# Minibinder variants against a RelE/StbE family toxin

A proline on a helix of the target sat in the middle of this binding site, where helices 2 and 4 of a 92-residue minibinder both reached it. The target was an mRNA interferase toxin of the RelE/StbE family, from a type II toxin-antitoxin system of Acidobacteriota. All structures and binding outcomes here were predicted by a model, not measured.

Target sequence: MQLRWTEAAAADLERIADYLLAQSPDRAPDLVKSLYHAPEALLEFPRRGRPGKKTDTRELVLSPLPWIVVYTVRDDVVHVVRILHGAQRWP

Starting binder: GVEERHRREAAKIENPLVRRLYTFMFVSTKHYVEGQGVDVEKSADRLFDMLAEAKEDIARLLREGRTRGELLVEASSIAFDIARSVVAKARQ

Co-folded model of the target and the binder:
């Protein structure tokens, strides 16, 4: 089981890093590292996330952090598709 | 001051990703150091010496094929190390 980041997910992380730098600059590095590594939990339990809104997607809720990892699992690879603010609902 | 020095040093960096990560490291480190009660202006030379080394490391990792996400994590780890080193030195 491998972990891959799409370009969209990498761009999401970069935008979140900019946001964190503006809001909590001294904590931004630790939070960015936490977000980057959080999907690794999916390698042991790929179905840990709830079913996503789009077909074939799942969501890993990062509580108490306000972020959600949207991902897919195909061909023994977990693809991180998006990292979204938790205000967005996924069934 | 350190804000003007940062602008001058960042302007010398041609690669946009390396420049973005340089700024990320500067801003996060500066605020951490200030949050510890240390006058960052009195530590400016040490701060910028360490940031220059960090920039070279980031540029090297980029040339070696590290992804944008990997570089962001590396910059985050380096910023933490620089911030702690600057605070520790100031307290000696």
């Amino acid at each position: 089981m491998q972990l891959r980041w799409t370009e969209a997910a990498a761009a999401d992380l970069e935008r979140i890093a900019d946001y964190l730098l503006a809001q909590s600059p001294d904590r931004a590095p630790d939070l960015v590292k936490s977000l980057y590594h959080a999907p690794e939990a999916l390698l042991e339990f790929p179905r840990r996330g709830r079913p996503g809104k789009k077909t074939d997607t799942r969501e890993l809720v990062l509580s108490p952090l306000p972020w959600i990892v949207v991902y897919t699992v195909r061909d023994d690879v977990v693809h991180v598709v998006r990292i979204l603010h938790g205000a967005q609902r996924w069934p | 001051g350190v804000e003007e020095r940062h602008r001058r040093e960042a302007a010398k960096i041609e690669n946009p990703l390396v420049r973005r990560l340089y700024t990320f490291m500067f801003v996060s480190t500066k605020h951490y150091v200030e949050g510890q009660g240390v006058d960052v202006e009195k530590s400016a030379d040490r701060l910028f010496d360490m940031l220059a080394e960090a920039k070279e490391d980031i540029a090297r990792l980029l040339r070696e094929g590290r992804t944008r996400g990997e570089l962001l994590v590396e910059a985050s780890s380096i910023a933490f190390d620089i911030a702690r080193s600057v605070v520790a030195k100031a307290r000696q």

Each variant carried one substitution and was compared with the baseline, the best design up to that point. Substitutions were carried forward only where stated.

## Helix 4, facing target Glu14 and Tyr36

The first variant had glutamate in place of binder Leu72, which lay against target Leu13, Ala17 and Val32. There was reason to expect much weaker binding. The model could not place the binder reliably, probably because burying a carboxylate among nonpolar side chains is costly.

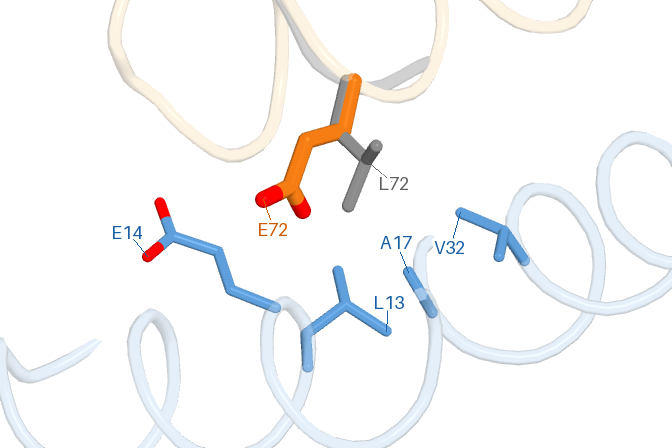
Glutamate (orange) in place of Leu72 (gray), overlaid on the baseline pose, with target Leu13, Glu14, Ala17 and Val32 in blue. Throughout, dashed lines are the polar contacts of just the one model drawn; the discussion ignores those that don't recur across predictions.

Lysine in place of binder Glu70 changed a residue that only grazed target Tyr36. Predicted binding deteriorated. Lysine made the same marginal contact, so the contacts did not explain the loss.

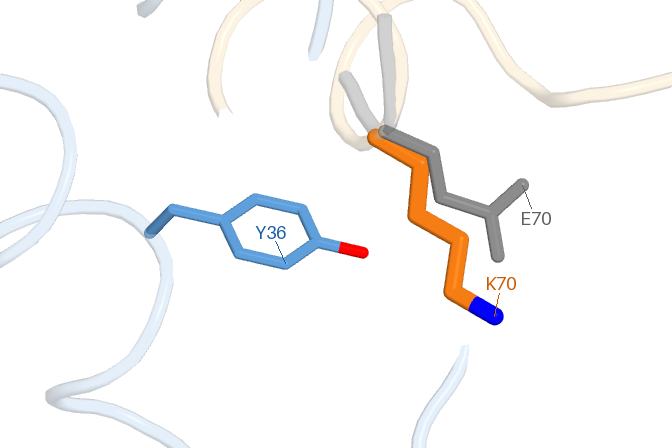
Lysine in place of Glu70, with target Tyr36.

Histidine in place of binder Arg68 removed a side chain that both rested on target Glu14 and formed a salt bridge with it. This impaired modelled binding. Histidine made only a hydrogen bond to Glu14, suggesting that a shorter, mostly neutral side chain could not match arginine's reach and charge.

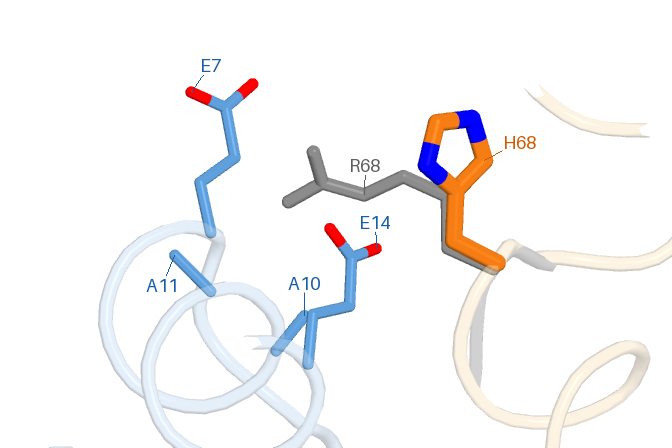
Histidine in place of Arg68, with target Glu7, Ala10, Ala11 and Glu14.

## Around target Pro29 and Tyr36

Arginine went in place of binder Ser28, which sat against target Pro29. With this substitution, predicted affinity fell sharply. No dependable complex emerged, and the likely reason was too little room for so long a side chain.

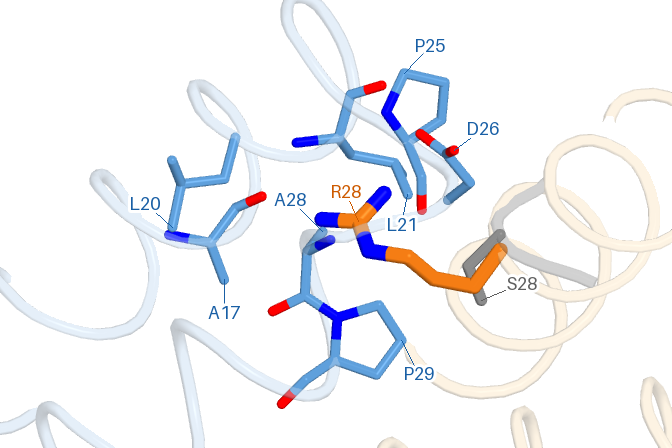
Arginine in place of Ser28, overlaid on the baseline pose, with target Leu21, Pro25, Pro29 and their neighbours.

Alanine in place of binder Glu70 shortened the side chain at the fringe of target Tyr36. Per the model, it probably impaired recognition. Alanine still brushed Tyr36, and binder Val73 gained a contact with target Lys33, neither of which accounted for the decline.

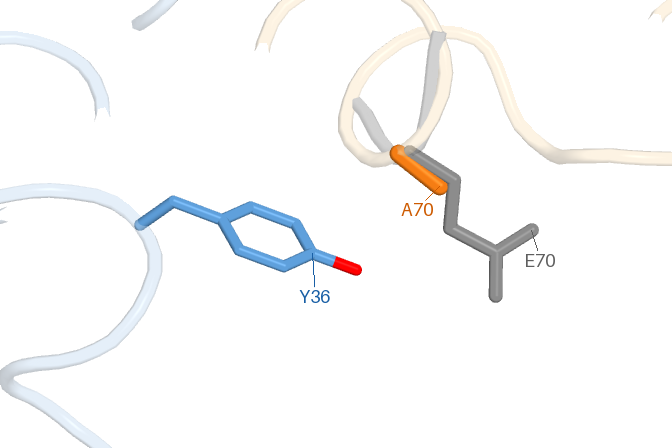
Alanine in place of Glu70, with target Tyr36.

## Helix 2, facing target Glu14 to Pro29

Tyrosine in place of binder Val27 enlarged a residue that packed against target Leu21. It was predicted to be highly detrimental to binding. The binder's position became uncertain, perhaps because the aromatic ring was too bulky for the space.

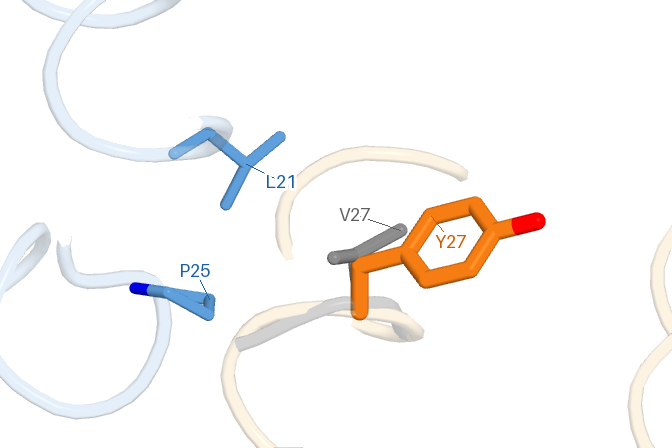
Tyrosine in place of Val27, overlaid on the baseline pose, with target Leu21 and Pro25.

Glycine in place of binder Val27 removed the side chain facing target Leu21 altogether. Binding was expected to be much weaker. Again the model settled on no clear arrangement. Glycine presumably gave up the nonpolar contact and may also have loosened the helix.

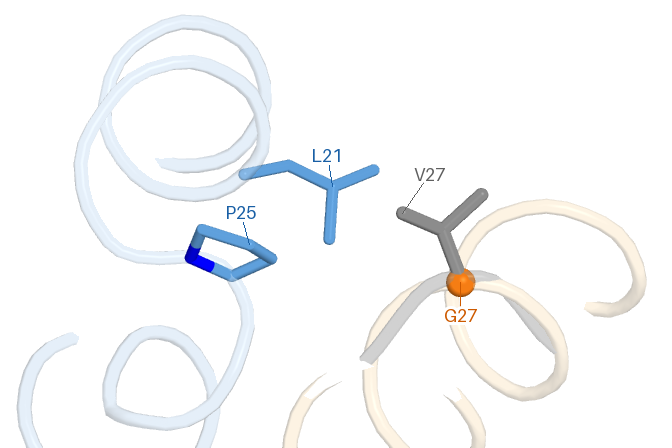
Glycine in place of Val27, overlaid on the baseline pose, with target Leu21 and Pro25.

Alanine in place of binder Ser28 took the hydroxyl off the residue lying against target Pro29. Computed binding deteriorated greatly. Alanine still met Pro29, while binder Arg68 lost its packing against target Glu14. These contacts hardly explained so large a loss, but the two variants at this position suggested that serine offered more than small size.

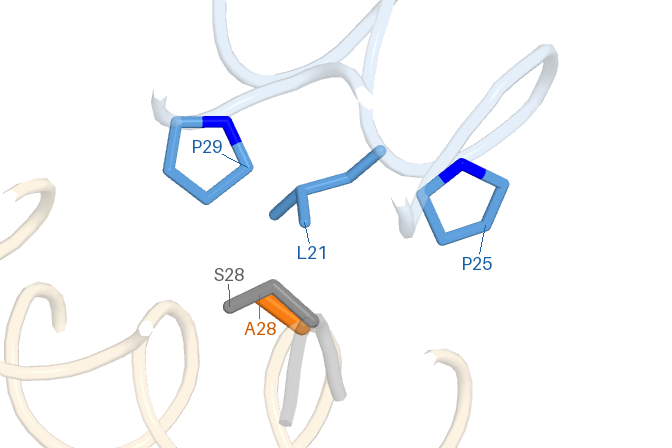
Alanine in place of Ser28, with target Leu21, Pro25 and Pro29.

Serine in place of binder Val27 put a small polar group where valine had met target Leu21. This severely impaired predicted binding and left no trustworthy model of the complex. Together with tyrosine and glycine, it implied that the position needed a nonpolar side chain of about valine's size.

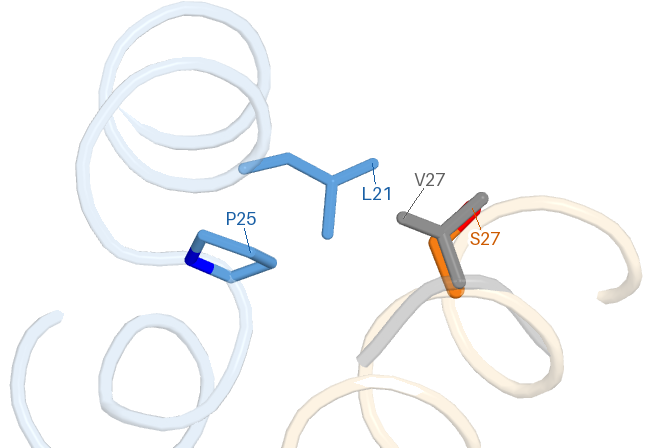
Serine in place of Val27, overlaid on the baseline pose, with target Leu21 and Pro25.

Glutamine went in place of binder His31, which rested on target Pro25. With glutamine there, modelled affinity fell steeply. The binder could not be positioned with confidence. A flat ring often packs well against proline, and a flexible amide may have been a poor stand-in.

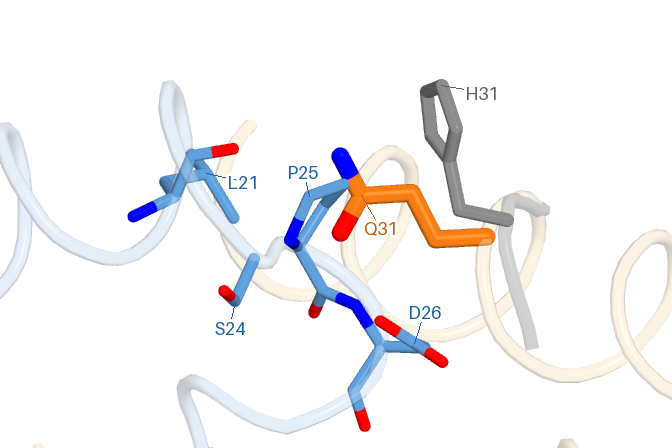
Glutamine in place of His31, overlaid on the baseline pose, with target Leu21, Ser24, Pro25 and Asp26.

Lysine in place of binder Arg20 kept the charge of a residue that formed salt bridges with target Glu14 and Asp18. Per the model, it probably enhanced recognition, and this variant became the baseline. Lysine paired with Asp18 alone. Binder His31 gained packing against target Asp26, while binder Ser77 lost its hydrogen bond to target Lys33. The smaller cation may have let helix 2 seat better, though these mixed changes gave no clear explanation.

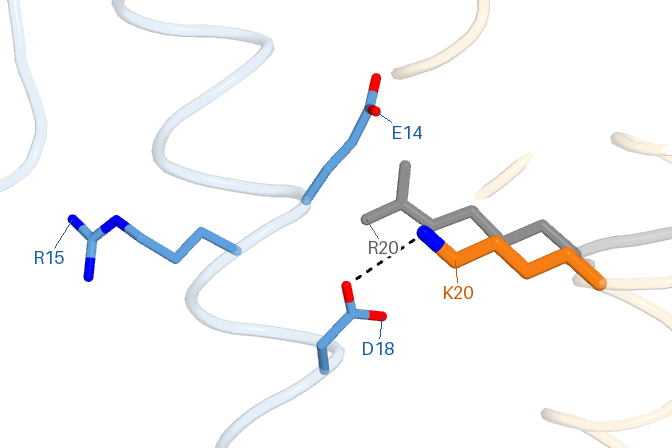
Lysine in place of Arg20, with target Glu14, Arg15 and Asp18.

## Both binder helices at target Pro29

Methionine went in place of binder Ser76, which was tucked against target Pro29 and Lys33. It was predicted to be strongly detrimental to binding. The model found no convincing fit, probably because the helix ran too close to the target to admit a long side chain.

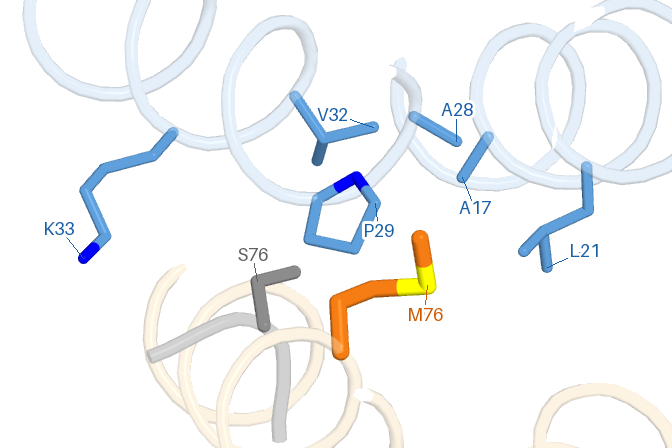
Methionine in place of Ser76, with target Pro29, Val32, Lys33 and their neighbours.

Leucine in place of binder Phe80 replaced a ring that leaned on target Asp30. There was reason to expect stronger binding, and Leu80 joined Lys20 in the baseline. Leucine reached target Pro29 as well as Asp30, and binder Ser77 regained its hydrogen bond to target Lys33. The smaller, branched side chain probably fitted more closely beside the proline.

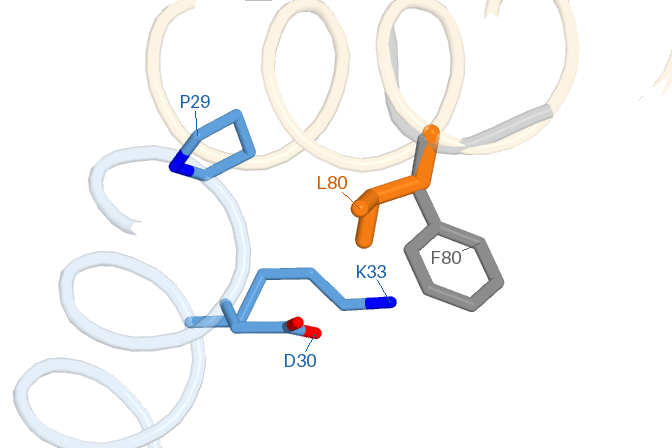
Leucine in place of Phe80, with target Pro29, Asp30 and Lys33.

Leucine in place of binder Phe24 replaced a ring that spanned target Leu21, Ala28 and Pro29. Predicted binding deteriorated greatly. Leucine retained only the Leu21 contact, and a new salt bridge from binder Lys20 to target Glu14 did not compensate. Covering this patch seemed to take the full breadth of the ring.

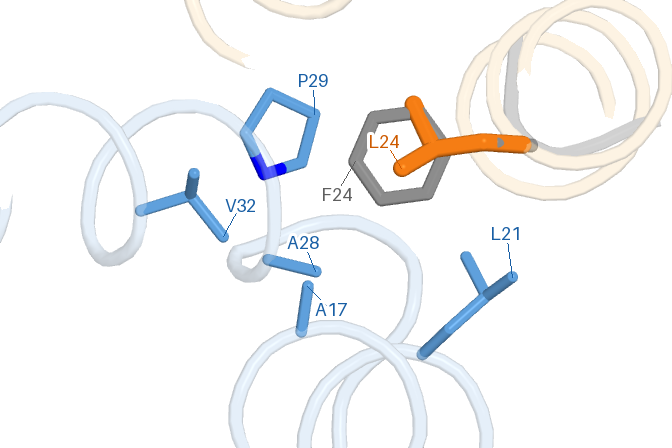
Leucine in place of Phe24, with target Ala17, Leu21, Ala28, Pro29 and Val32.

## The edges at target Asp18 and Tyr36

Leucine went in place of binder Lys20, the salt bridge partner of target Asp18. This badly impaired computed binding. Leucine scarcely reached Asp18. Since arginine and lysine had both paired with that carboxylate, a positive charge appeared to matter here.

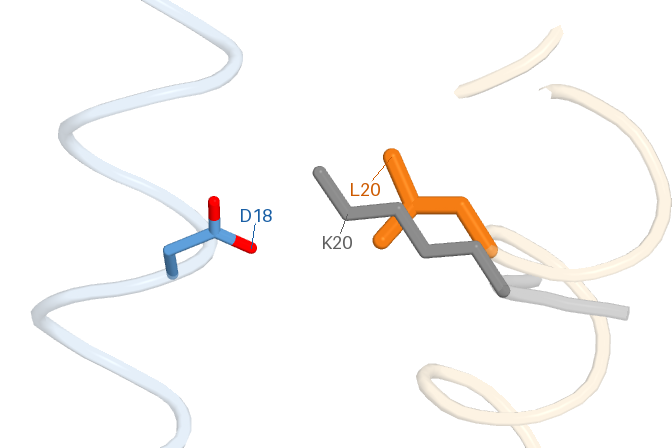
Leucine in place of Lys20, with target Asp18.

Arginine in place of binder Glu70 reversed the charge of the residue skirting target Tyr36. With arginine, predicted affinity stayed about where it was, and the baseline kept glutamate. The contact remained marginal. A simple need for negative charge therefore seemed unlikely to explain the lysine and alanine results, although those came from an earlier baseline.

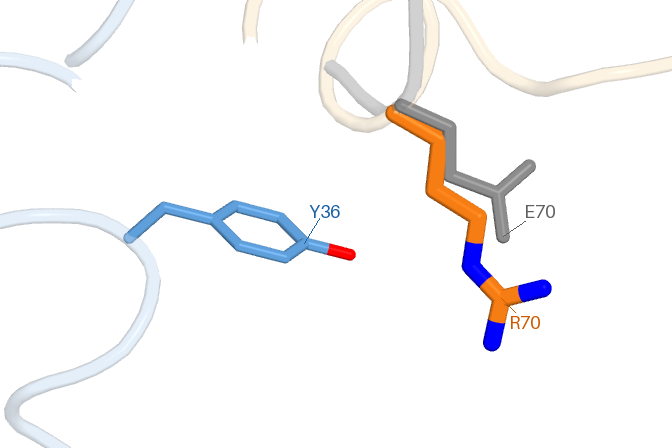
Arginine in place of Glu70, with target Tyr36.

Leucine went in place of binder Gly69, which made only glancing contact with target Tyr36. Per the model, it probably enhanced recognition, and it was carried into the baseline. Leucine nestled against target Trp5, Ala10, Leu13 and Tyr36. Further along the helix, binder Ser77 gained packing against target Lys33, as did binder Ala79 against target Pro29. The new side chain likely buried a hydrophobic patch that glycine had left uncovered, and it may also have steadied the helix.

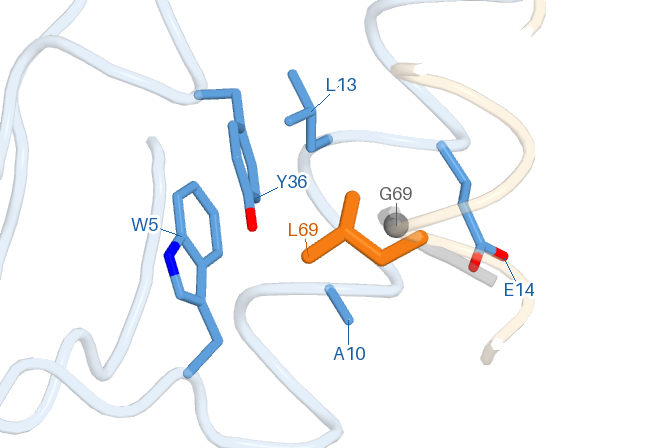
Leucine in place of Gly69, with target Trp5, Ala10, Leu13, Glu14 and Tyr36.

Lysine went in place of binder Val73, which lay against target Tyr36. It was predicted to be roughly neutral for binding, and the baseline kept valine. Lysine preserved the contact, presumably through its methylene chain while its charged tip stayed in solvent.

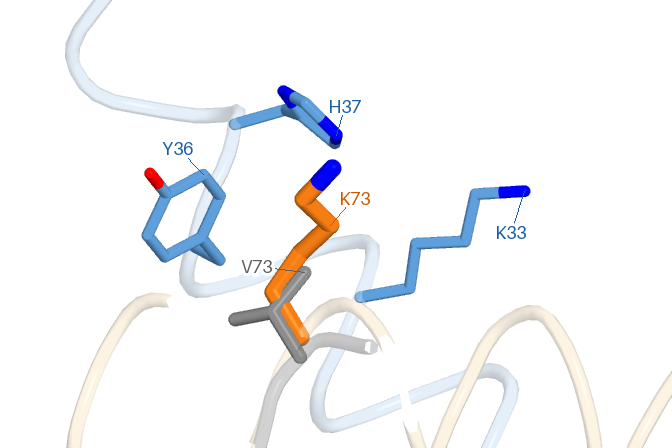
Lysine in place of Val73, with target Lys33, Tyr36 and His37.

## The whole interface

The best design had lysine in place of Arg20, leucine in place of Gly69 and leucine in place of Phe80. It was predicted to bind far better than the starting binder, and its interface was modelled with confidence.

Final binder: GVEERHRREAAKIENPLVRKLYTFMFVSTKHYVEGQGVDVEKSADRLFDMLAEAKEDIARLLREGRTRLELLVEASSIALDIARSVVAKARQ

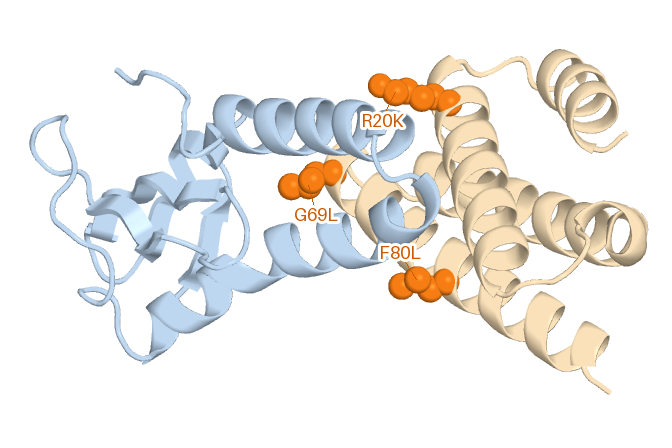
The final complex, with the target in pale blue, the binder in pale orange and the side chains that differ from the start as orange spheres.

The predictions favored nonpolar side chains sized to each patch of the target. On binder helix 2, these were the broad ring of Phe24 across target Leu21, Ala28 and Pro29, and the compact Val27 against target Leu21. On helix 4, Leu69 covered target Trp5, Ala10, Leu13 and Tyr36, Leu72 met target Glu14, Ala17 and Val32, and Leu80 lay beside target Pro29 and Asp30. Serine was preferred at binder positions 28 and 76, next to target Pro29, and histidine at position 31, over target Pro25. The target's acidic residues called for long, positive side chains: binder Lys20 for Asp18 and binder Arg68 for Glu14.

In the binder, the predictions disfavored a negative charge at position 72, added bulk at 27, 28 or 76, smaller side chains at 24, 27 or 28, loss of the ring at 31, and loss of the positive charge at 20 or 68. Position 73 accepted valine or lysine. Position 70 tolerated arginine but fared worse with lysine or alanine, for reasons the contacts did not reveal.